The target was a NIPSNAP domain-containing protein from Planctomycetota.

Target sequence: MLRSLAAALLFLGLASTVTAADEPSRVFELRTYHTADAKLVDLHKRFRDHTCELLKKHGAELVGFWTPLDEKDGKSKTLIYLVAYPNREAAAATWKAFGEDPAWQKAKAESEINGRLVEKVDSVYLEPTDYSAMK

Starting antibody Fv, with its heavy chain (HC) and light chain (LC) each numbered sequentially: VH: EVQLVESGGGLVQPGGSLRLSCAASGFPIEYNDMHWVRQAPGQGLEWVAYIQAVVKATSYADSVKGRFTISADTSKNTAYLQMNSLRAEDTAVYYCARLLYTGEDYPYLQALEYWGQGTLVTVSS VL: DIQMTQSPSSLSASVGDRVTITCRASQSVDDDVAWYQQKPGKAPKLLIYSDDTRASGVPSRFSGSRSGTDFTLTISSLQPEDFATYYCQQGDYDSYPLTFGQGTKVEIK

This is the structural model for those sequences.
């Protein structure tokens, strides 16, 4: 009884000083790829077959992948995805290690023998707001 | 560990030829963009040429176009710079270099992160 | 071709000084810039890429910035190991030739 109460009070005290509002938030990166004409299918294949696995290998947390619903928003040429990292420095380290991986170097070079897949990448680093369910 | 080691420099007369080598380790040159950059004594850096072996893409500075040929032997993981019709103004330390990669694809500046220690070419009578 | 005009060509400074080096691109472009440090007898070392991002292992006293076609490398508090020649460079992917500034030699006062 006394040992259990003491342990519960100590654990409860630690839990009460550390809440979701007090904990450090992750950093997110929203990436938008704009493909060359008729290259989106090849880009999806590269992500499916290589990129997703290699990013995870090097510490990225892959939150989700989307395409726009409507052609006016670039449905046929656009891939949008969100990645999470512990902090901005970890993001830089992940991309460095990813880029140096010979498996990635091979996949990129071979997928682009007939021209580049991607014409432009937009990247925005984000911090969660206090009302975000995702932190 | 990424390493680049240049070799093949030396003294050559004007009009002569030399072949420089860049032996790479720690990555496959077949799938990477390889560059040559030179530096004349007491002068700044001048980009010379690049190759991507798989895509079979090359580009050359105007100052060397038609005289220099960049190539790669992927079985030896080595890039080459064949220099013909050499001139006094080609006297320089020649570096090979590889790009920094920081993304799934684009965008990145063609920043040169890995450099060899260079090999000296002297073109003199 | 884009020309990079670097200034000054040389400067003298003391340990602890703030040093500023500028490159100007010959035309207004969206291209990013890299900065290199070179010590005598050594290969160049990448310091800054994408205008303002430090390469791995580069001390925080090095910073880069951009205003239009003007690109700046700043050393906030010069250290003894920072006496070297500095070069800027531009060239996006598939954009050739890559071009360098003519260099800035930073010397001990």
């Amino acid at each position: 009884m006394l040992r259990s109460l003491a342990a519960a009070l100590l654990f409860l005290g630690l839990a009460s000083t550390v809440t979701a509002a007090d904990e450090p938030s992750r950093v997110f990166e929203l990436r938008t790829y704009h493909t060359a004409d008729a290259k989106l299918v090849d880009l999806h294949k590269r992500f499916r077959d290589h990129t997703c696995e290699l990013l995870k290998k090097h510490g990225a947390e892959l939150v989700g992948f989307w395409t726009p619903l409507d052609e006016k928003d670039g449905k046929s040429k656009t891939l949008i995805y969100l990645v999470a990292y512990p902090n901005r420095e970890a993001a830089a380290a992940t991309w460095k290690a990813f880029g140096e991986d010979p498996a990635w170097q091979k996949a990129k070079a071979e997928s682009e023998i007939n021209g580049r897949l991607v014409e432009k990448v937009d990247s925005v680093y984000l911090e969660p707001t206090d009302y975000s369910a995702m932190k | 560990e990424v390493q680049l080691v240049e070799s093949g420099g030396g003294l050559v007369q004007p009009g002569g030829s030399l072949r420089l080598s860049c032996a790479a380790s720690g990555f496959p040159i077949e799938y990477n963009d390889m560059h040559w950059v030179r530096q004349a004594p007491g002068q700044g850096l001048e980009w010379v040429a690049y190759i991507q072996a798989v895509v079979k893409a090359t580009s050359y500075a105007d100052s060397v176009k038609g005289r220099f040929t960049i190539s790669a032997d992927t079985s030896k993981n080595t890039a080459y710079l064949q220099m013909n019709s050499l001139r006094a103004e080609d006297t320089a330390v020649y570096y090979c270099a590889r790009l920094l990669y920081t993304g799934e694809d684009y965008p990145y500046l063609q920043a040169l992160e890995y450099w060899g220690q260079g090999t000296l070419v002297t073109v003199s009578s | 071709d884009i020309q990079m005009t670097q200034s000054p060509s040389s400067l003298s400074a003391s340990v602890g000084d703030r040093v500023t080096i500028t490159c100007r691109a010959s035309q207004s472009v969206d291209d990013d810039v890299a900065w290199y440090q070179q010590k005598p007898g050594k290969a160049p070392k990448l310091l800054i890429y994408s205008d303002d991002t430090r390469a791995s292992g580069v001390p925080s006293r090095f910073s880069g910035s951009r205003s239009g076609t003007d690109f700046t490398l700043t050393i906030s508090s010069l250290q003894p190991e920072d006496f070297a020649t500095y070069y800027c460079q531009q060239g996006d992917y598939d954009s050739y030739p890559l071009t360098f500034g003519q260099g800035t030699k930073v010397e001990i006062k």

All structures here were computer models of the antibody with its target, and all outcomes were predictions drawn from them, not measurements.

Round 1 changed HC Tyr31 to Asp, in CDR-H1, and the design ranked far worse than the starting antibody, which remained the baseline. The tyrosine had rested against a helical stretch of the target, touching Gln105, Lys106, Ala109 and Glu110. With aspartate, the antibody could not be placed reliably, so there were no new contacts to inspect. A short, charged side chain probably could not cover the same surface as the ring.

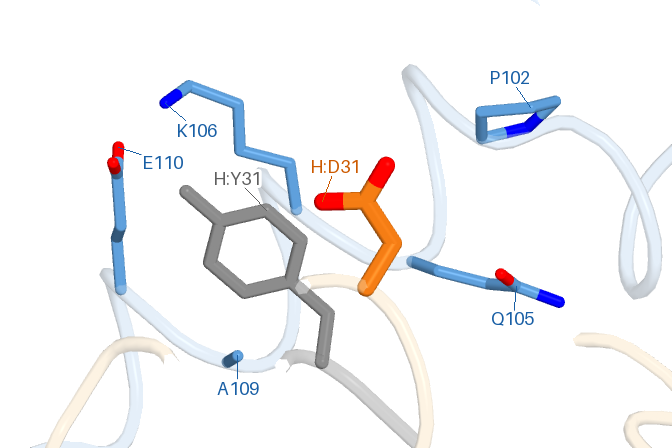
HC Tyr31 to Asp, with the old side chain in gray, the new one in orange, and target Pro102, Gln105, Lys106, Ala109 and Glu110 in blue. Dashes in these pictures mark polar contacts in a single prediction; the text goes by what most predictions agree on, which may be fewer bonds.

Round 2 changed HC Tyr31 to Leu, and predicted affinity decreased sharply. Again, no trustworthy complex emerged to show what replaced the tyrosine's contacts along the helix. Leucine is uncharged, so aspartate's charge was unlikely to be the whole story, and hydrophobicity alone did not seem to be enough.

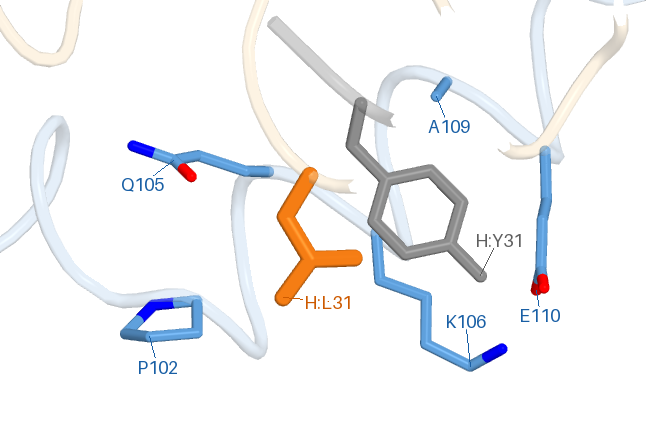
HC Tyr31 to Leu, beside target Gln105, Lys106, Ala109 and Glu110.

In round 3, changing HC Glu113 to Asp in CDR-H3 was predicted to diminish binding greatly. The glutamate had formed a salt bridge with target Lys96 while sitting near the negative charge of target Glu100. Aspartate keeps the charge but is one carbon shorter, so reach may have mattered, although the new complex was too uncertain to confirm this.

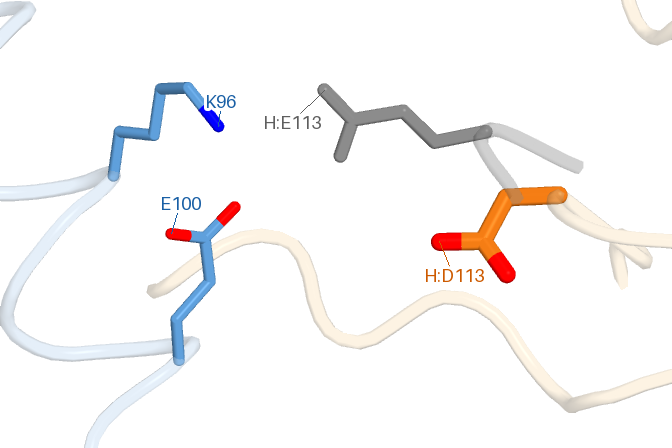
HC Glu113 to Asp, with target Lys96 and Glu100.

Round 4 paired two CDR-H1 changes, HC Pro28 to Asp and HC Asn32 to Gln, and ranked worse than the baseline. The proline had leaned on target Pro102, whereas aspartate found no lasting partner. Glutamine preserved the asparagine's hydrogen bond to target Gln105. Farther away, salt bridges disappeared between HC Arg98 and target Glu100, and between HC Asp105 and target Arg46. Either change, or both, could have been responsible.

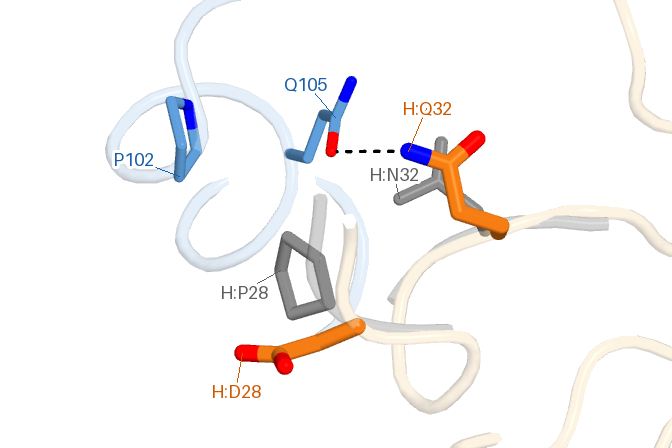
HC Pro28 to Asp and HC Asn32 to Gln, with target Pro102 and Gln105.

Round 5 changed HC Phe27 to His, also in CDR-H1, and the result ranked far worse. Phenylalanine had only grazed target Gln105, and the histidine variant gave no dependable binding geometry. The contacts did not explain so large a drop. A phenylalanine here often supports an antibody's CDR-H1 loop from within, a job the more polar histidine might have done poorly.

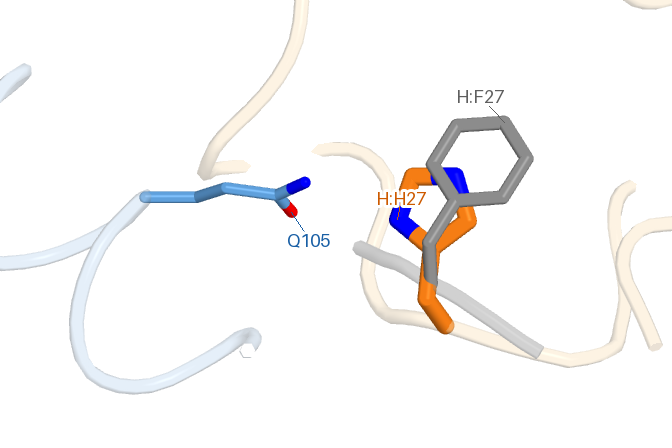
HC Phe27 to His, near target Gln105.

Round 6 combined HC Val54 to Ala in CDR-H2 with HC Tyr106 to Gly in CDR-H3, and predicted affinity decreased. Valine had nestled against target Ala109 and Ile113, but alanine only brushed Ala109, while neighboring HC Val55 picked up Ile113. The tyrosine had lain against target Arg116 and Lys120, and glycine managed just a faint contact with target Val121. Both changes removed packing surface, and glycine may also have loosened the loop, but their effects could not be separated.

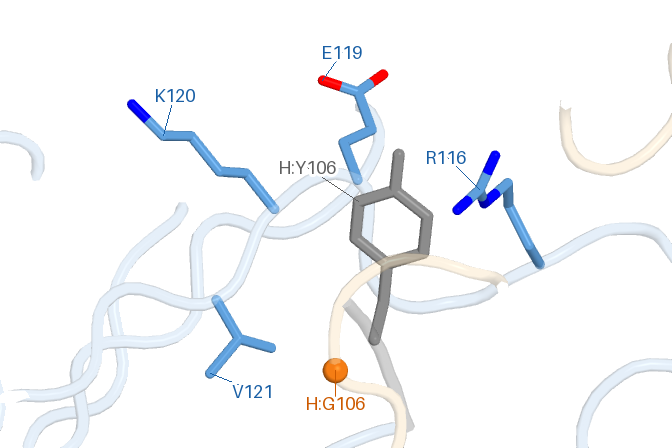
HC Tyr106 to Gly, with target Arg116, Glu119, Lys120 and Val121.

In round 7, HC Arg98 to Lys and HC Glu113 to Gln, both in CDR-H3, were together predicted to diminish binding. Arginine had made a salt bridge with target Glu100, and glutamate another with target Lys96. Neither survived: the lysine only skimmed target Gln105, and the glutamine hardly reached target Glu100. Losing these charge pairs was the likely cost, and keeping a positive charge at HC position 98 did not preserve its bridge in this combination.

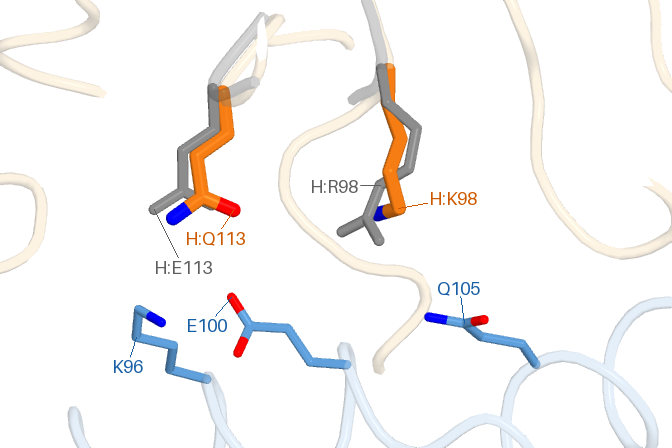
HC Arg98 to Lys and HC Glu113 to Gln, with target Lys96, Glu100 and Gln105.

Round 8 changed HC Val54 to Phe and ranked about the same, so the baseline kept its valine. The ring retained contact with target Ala109 and traded target Ile113 for Glu110, leaving Ile113 to HC Val55. Meanwhile, HC Tyr31 lost target Glu110, HC Asp105 lost its salt bridge to target Arg46, and HC Tyr106 left target Arg116. There was evidently room for a ring, but the gains and losses may have canceled out.

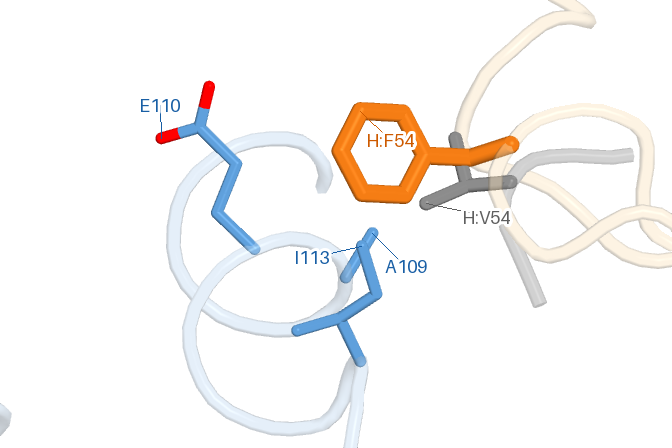
HC Val54 to Phe, beside target Ala109, Glu110 and Ile113.

Round 9 changed HC Tyr31 to Val along with HC Leu100 to Tyr in CDR-H3, and the pair ranked worse. Valine touched target Pro102, Gln105 and Lys106, but did not extend to Ala109 and Glu110 as the ring had. At HC position 100, old and new side chains alike made only marginal contact with target Lys96. The result fit a need for a large ring at HC position 31, though the second change could have contributed.

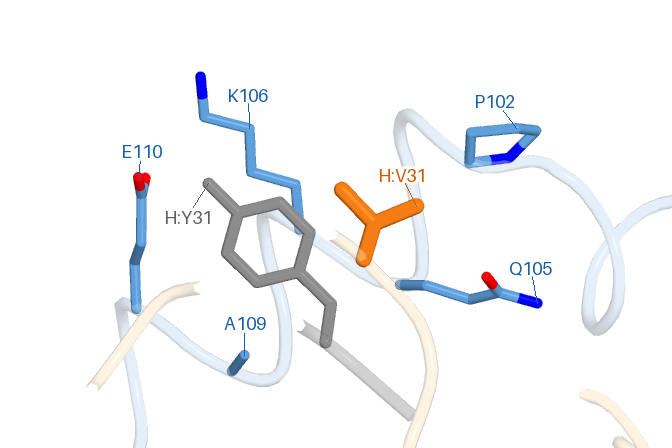
HC Tyr31 to Val, with target Pro102, Gln105, Lys106, Ala109 and Glu110.

In round 10, changing LC Tyr93 to Phe in CDR-L3 left predicted affinity essentially unchanged. Both rings sat against target Arg116, suggesting that the tyrosine's hydroxyl added little. Elsewhere, HC Glu104 gained a backbone hydrogen bond to target Tyr33, and HC Tyr106 lost touch with target Arg116. The change was not kept.

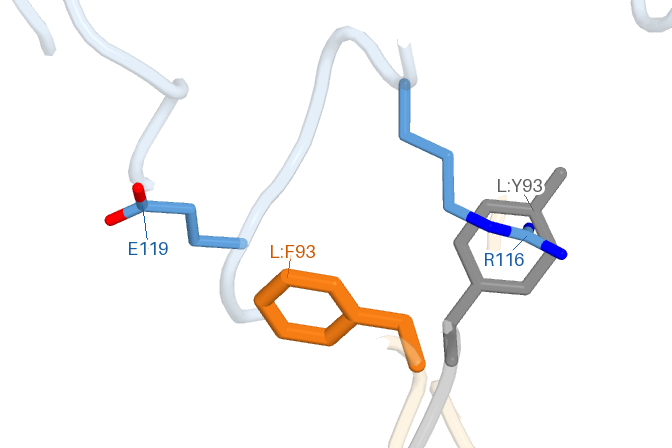
LC Tyr93 to Phe, with the old binder overlaid on the new pose near target Arg116 and Glu119.

Round 11 combined HC Asp105 to Leu in CDR-H3 with LC Val29 to Ile in CDR-L1, and the design ranked better, becoming the new baseline. Aspartate had formed salt bridges with target Arg46 and Lys108 and touched Val118, but it also sat near the like charge of target Glu112. Leucine settled against target Val121 instead, and the antibody shifted. HC Tyr101 now met target Phe98 and Trp104 and hydrogen-bonded to the latter, while HC Tyr106 lost target Arg116 and HC Glu113 lost its bridge to target Lys96.

The new hydrophobic and aromatic packing plausibly outweighed the lost charge pairs, which pay a price for shedding water. Neither side chain at LC position 29 made a stable target contact, but an indirect effect was possible, so the credit belonged to the pair.

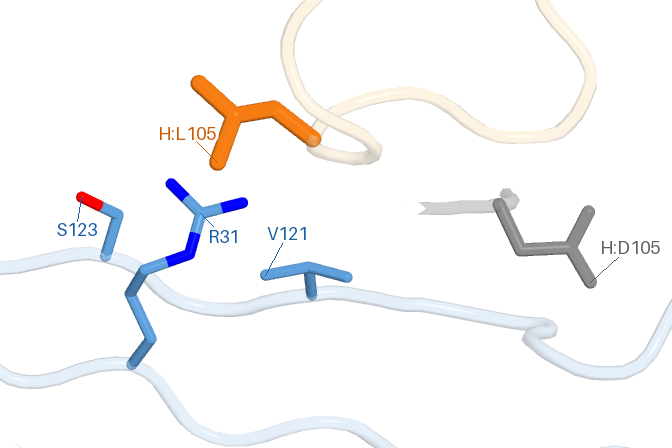
HC Asp105 to Leu, with the old binder overlaid on the new pose near target Arg31, Val121 and Ser123.

Round 12 changed HC Val54 to Tyr, which was predicted to boost binding and joined the baseline. Tyrosine held on to valine's partners, target Ala109 and Ile113, and added Glu110, while HC Val55 also reached Ile113. This broader coverage seemed to offset the loss of a hydrogen bond from HC Tyr31 to target Lys106, and of contacts from HC Pro107 to target Glu119 and Lys120. Phenylalanine had made no real difference here, but on another baseline, so the gain could not be assigned to the hydroxyl alone.

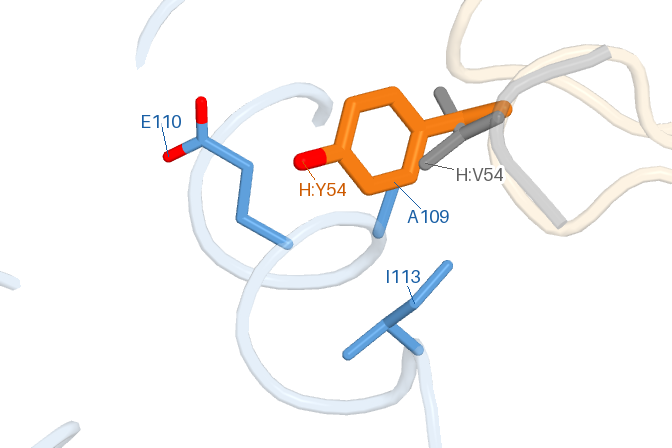
HC Val54 to Tyr, beside target Ala109, Glu110 and Ile113.

In round 13, HC Asn32 to Val came with HC Tyr108 to Leu in CDR-H3, and predicted affinity decreased steeply. Valine still touched target Gln105 but could not supply asparagine's hydrogen bond. Leucine kept the tyrosine's contact with target Glu119 and dropped the one with Arg116. The antibody also moved, and HC Tyr101 left target Phe98 and Trp104 for Gln105. That indirect loss may have deepened the damage, though neither change was tested alone.

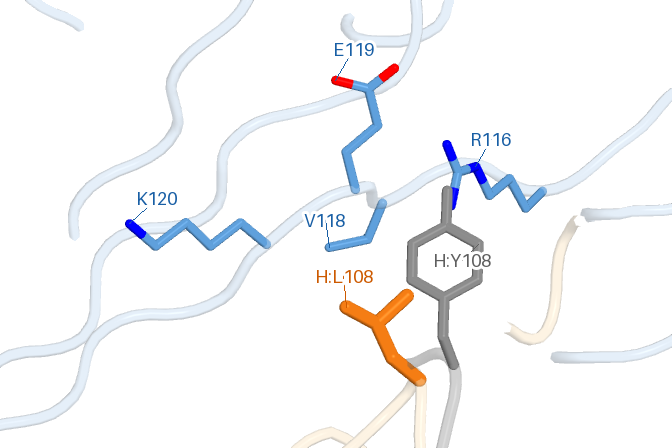
HC Tyr108 to Leu, with target Arg116, Val118, Glu119 and Lys120.

Round 14 changed HC Glu113 to Gln by itself, and the design ranked worse. In the current baseline's model, the glutamate was once more paired with target Lys96 and close to target Glu100. Glutamine held no consistent contact, and neighboring HC Tyr114 lost its hydrogen bond to target Lys96. Any relief from charge repulsion apparently counted for less than these losses. Together with the aspartate result, this suggested that both charge and length mattered.

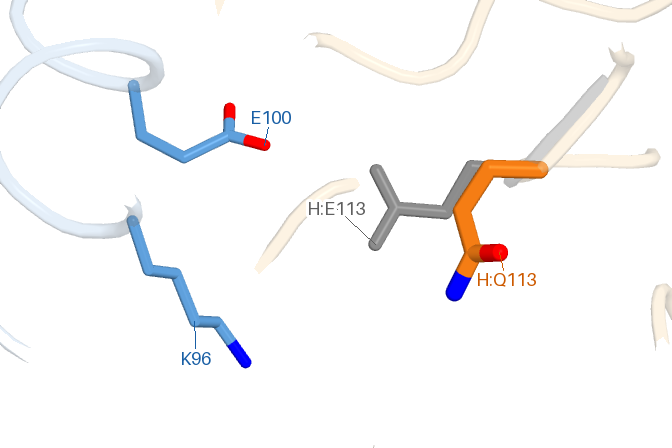
HC Glu113 to Gln, with target Lys96 and Glu100.

In round 15, changing HC Thr102 to Ile in CDR-H3 was predicted to diminish binding severely. Threonine had no persistent target contact, and isoleucine only brushed target Trp95. Next door, however, HC Tyr101 lost its packing against target Phe98 and Trp104, along with its hydrogen bond to Trp104. The small, polar threonine may have helped the loop hold that tyrosine in place.

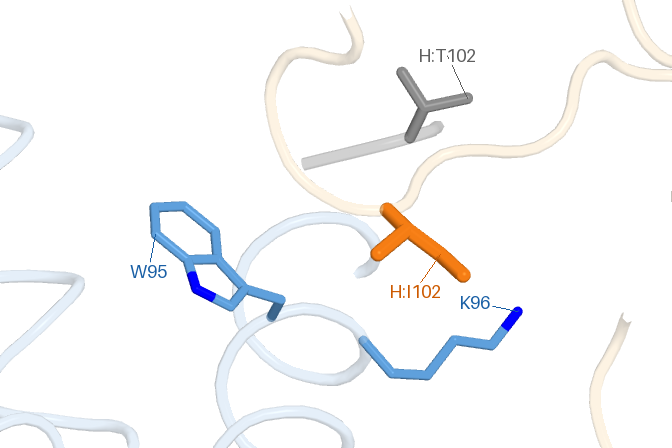
HC Thr102 to Ile, near target Trp95 and Lys96.

The best design was the baseline set in round 12, carrying HC Val54 to Tyr, HC Asp105 to Leu and LC Val29 to Ile. It ranked far better than the starting antibody, and its interface was modeled with confidence.

Final sequence: VH: EVQLVESGGGLVQPGGSLRLSCAASGFPIEYNDMHWVRQAPGQGLEWVAYIQAYVKATSYADSVKGRFTISADTSKNTAYLQMNSLRAEDTAVYYCARLLYTGELYPYLQALEYWGQGTLVTVSS VL: DIQMTQSPSSLSASVGDRVTITCRASQSIDDDVAWYQQKPGKAPKLLIYSDDTRASGVPSRFSGSRSGTDFTLTISSLQPEDFATYYCQQGDYDSYPLTFGQGTKVEIK

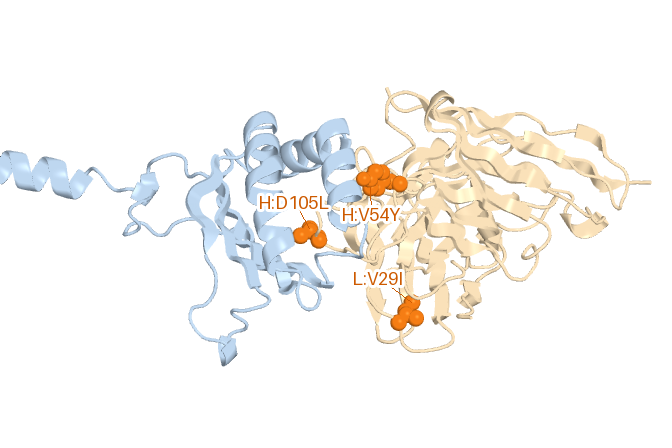
The final complex, with the target in pale blue, the binder in pale orange, and side chains that differ from the start as orange spheres.

Overall, the predictions favored aromatic side chains along the target's helical surface: HC Tyr31 against target Gln105, Lys106 and Ala109, HC Tyr54 against target Ala109, Glu110 and Ile113, and HC Tyr101 against target Phe98 and Trp104. On the target's strands, they favored hydrophobic HC Leu105 beside Arg31 and Val121, at least in company with LC Ile29. Rings at HC position 108 and LC position 93 met target Arg116, with tyrosine and phenylalanine serving about equally at the LC site.

Around that packing, the preferred design kept well-matched polar partners. HC Arg98, Glu104 and Glu113 formed salt bridges with target Glu100, Arg46 and Lys96, respectively, and HC Asn32 hydrogen-bonded to target Gln105. The predictions argued against shrinking HC Tyr31, shortening or neutralizing HC Glu113, and trimming HC positions 54 and 106 together. They also favored keeping HC Phe27 and HC Thr102, which had little direct contact with the target but may have shaped the loops that did.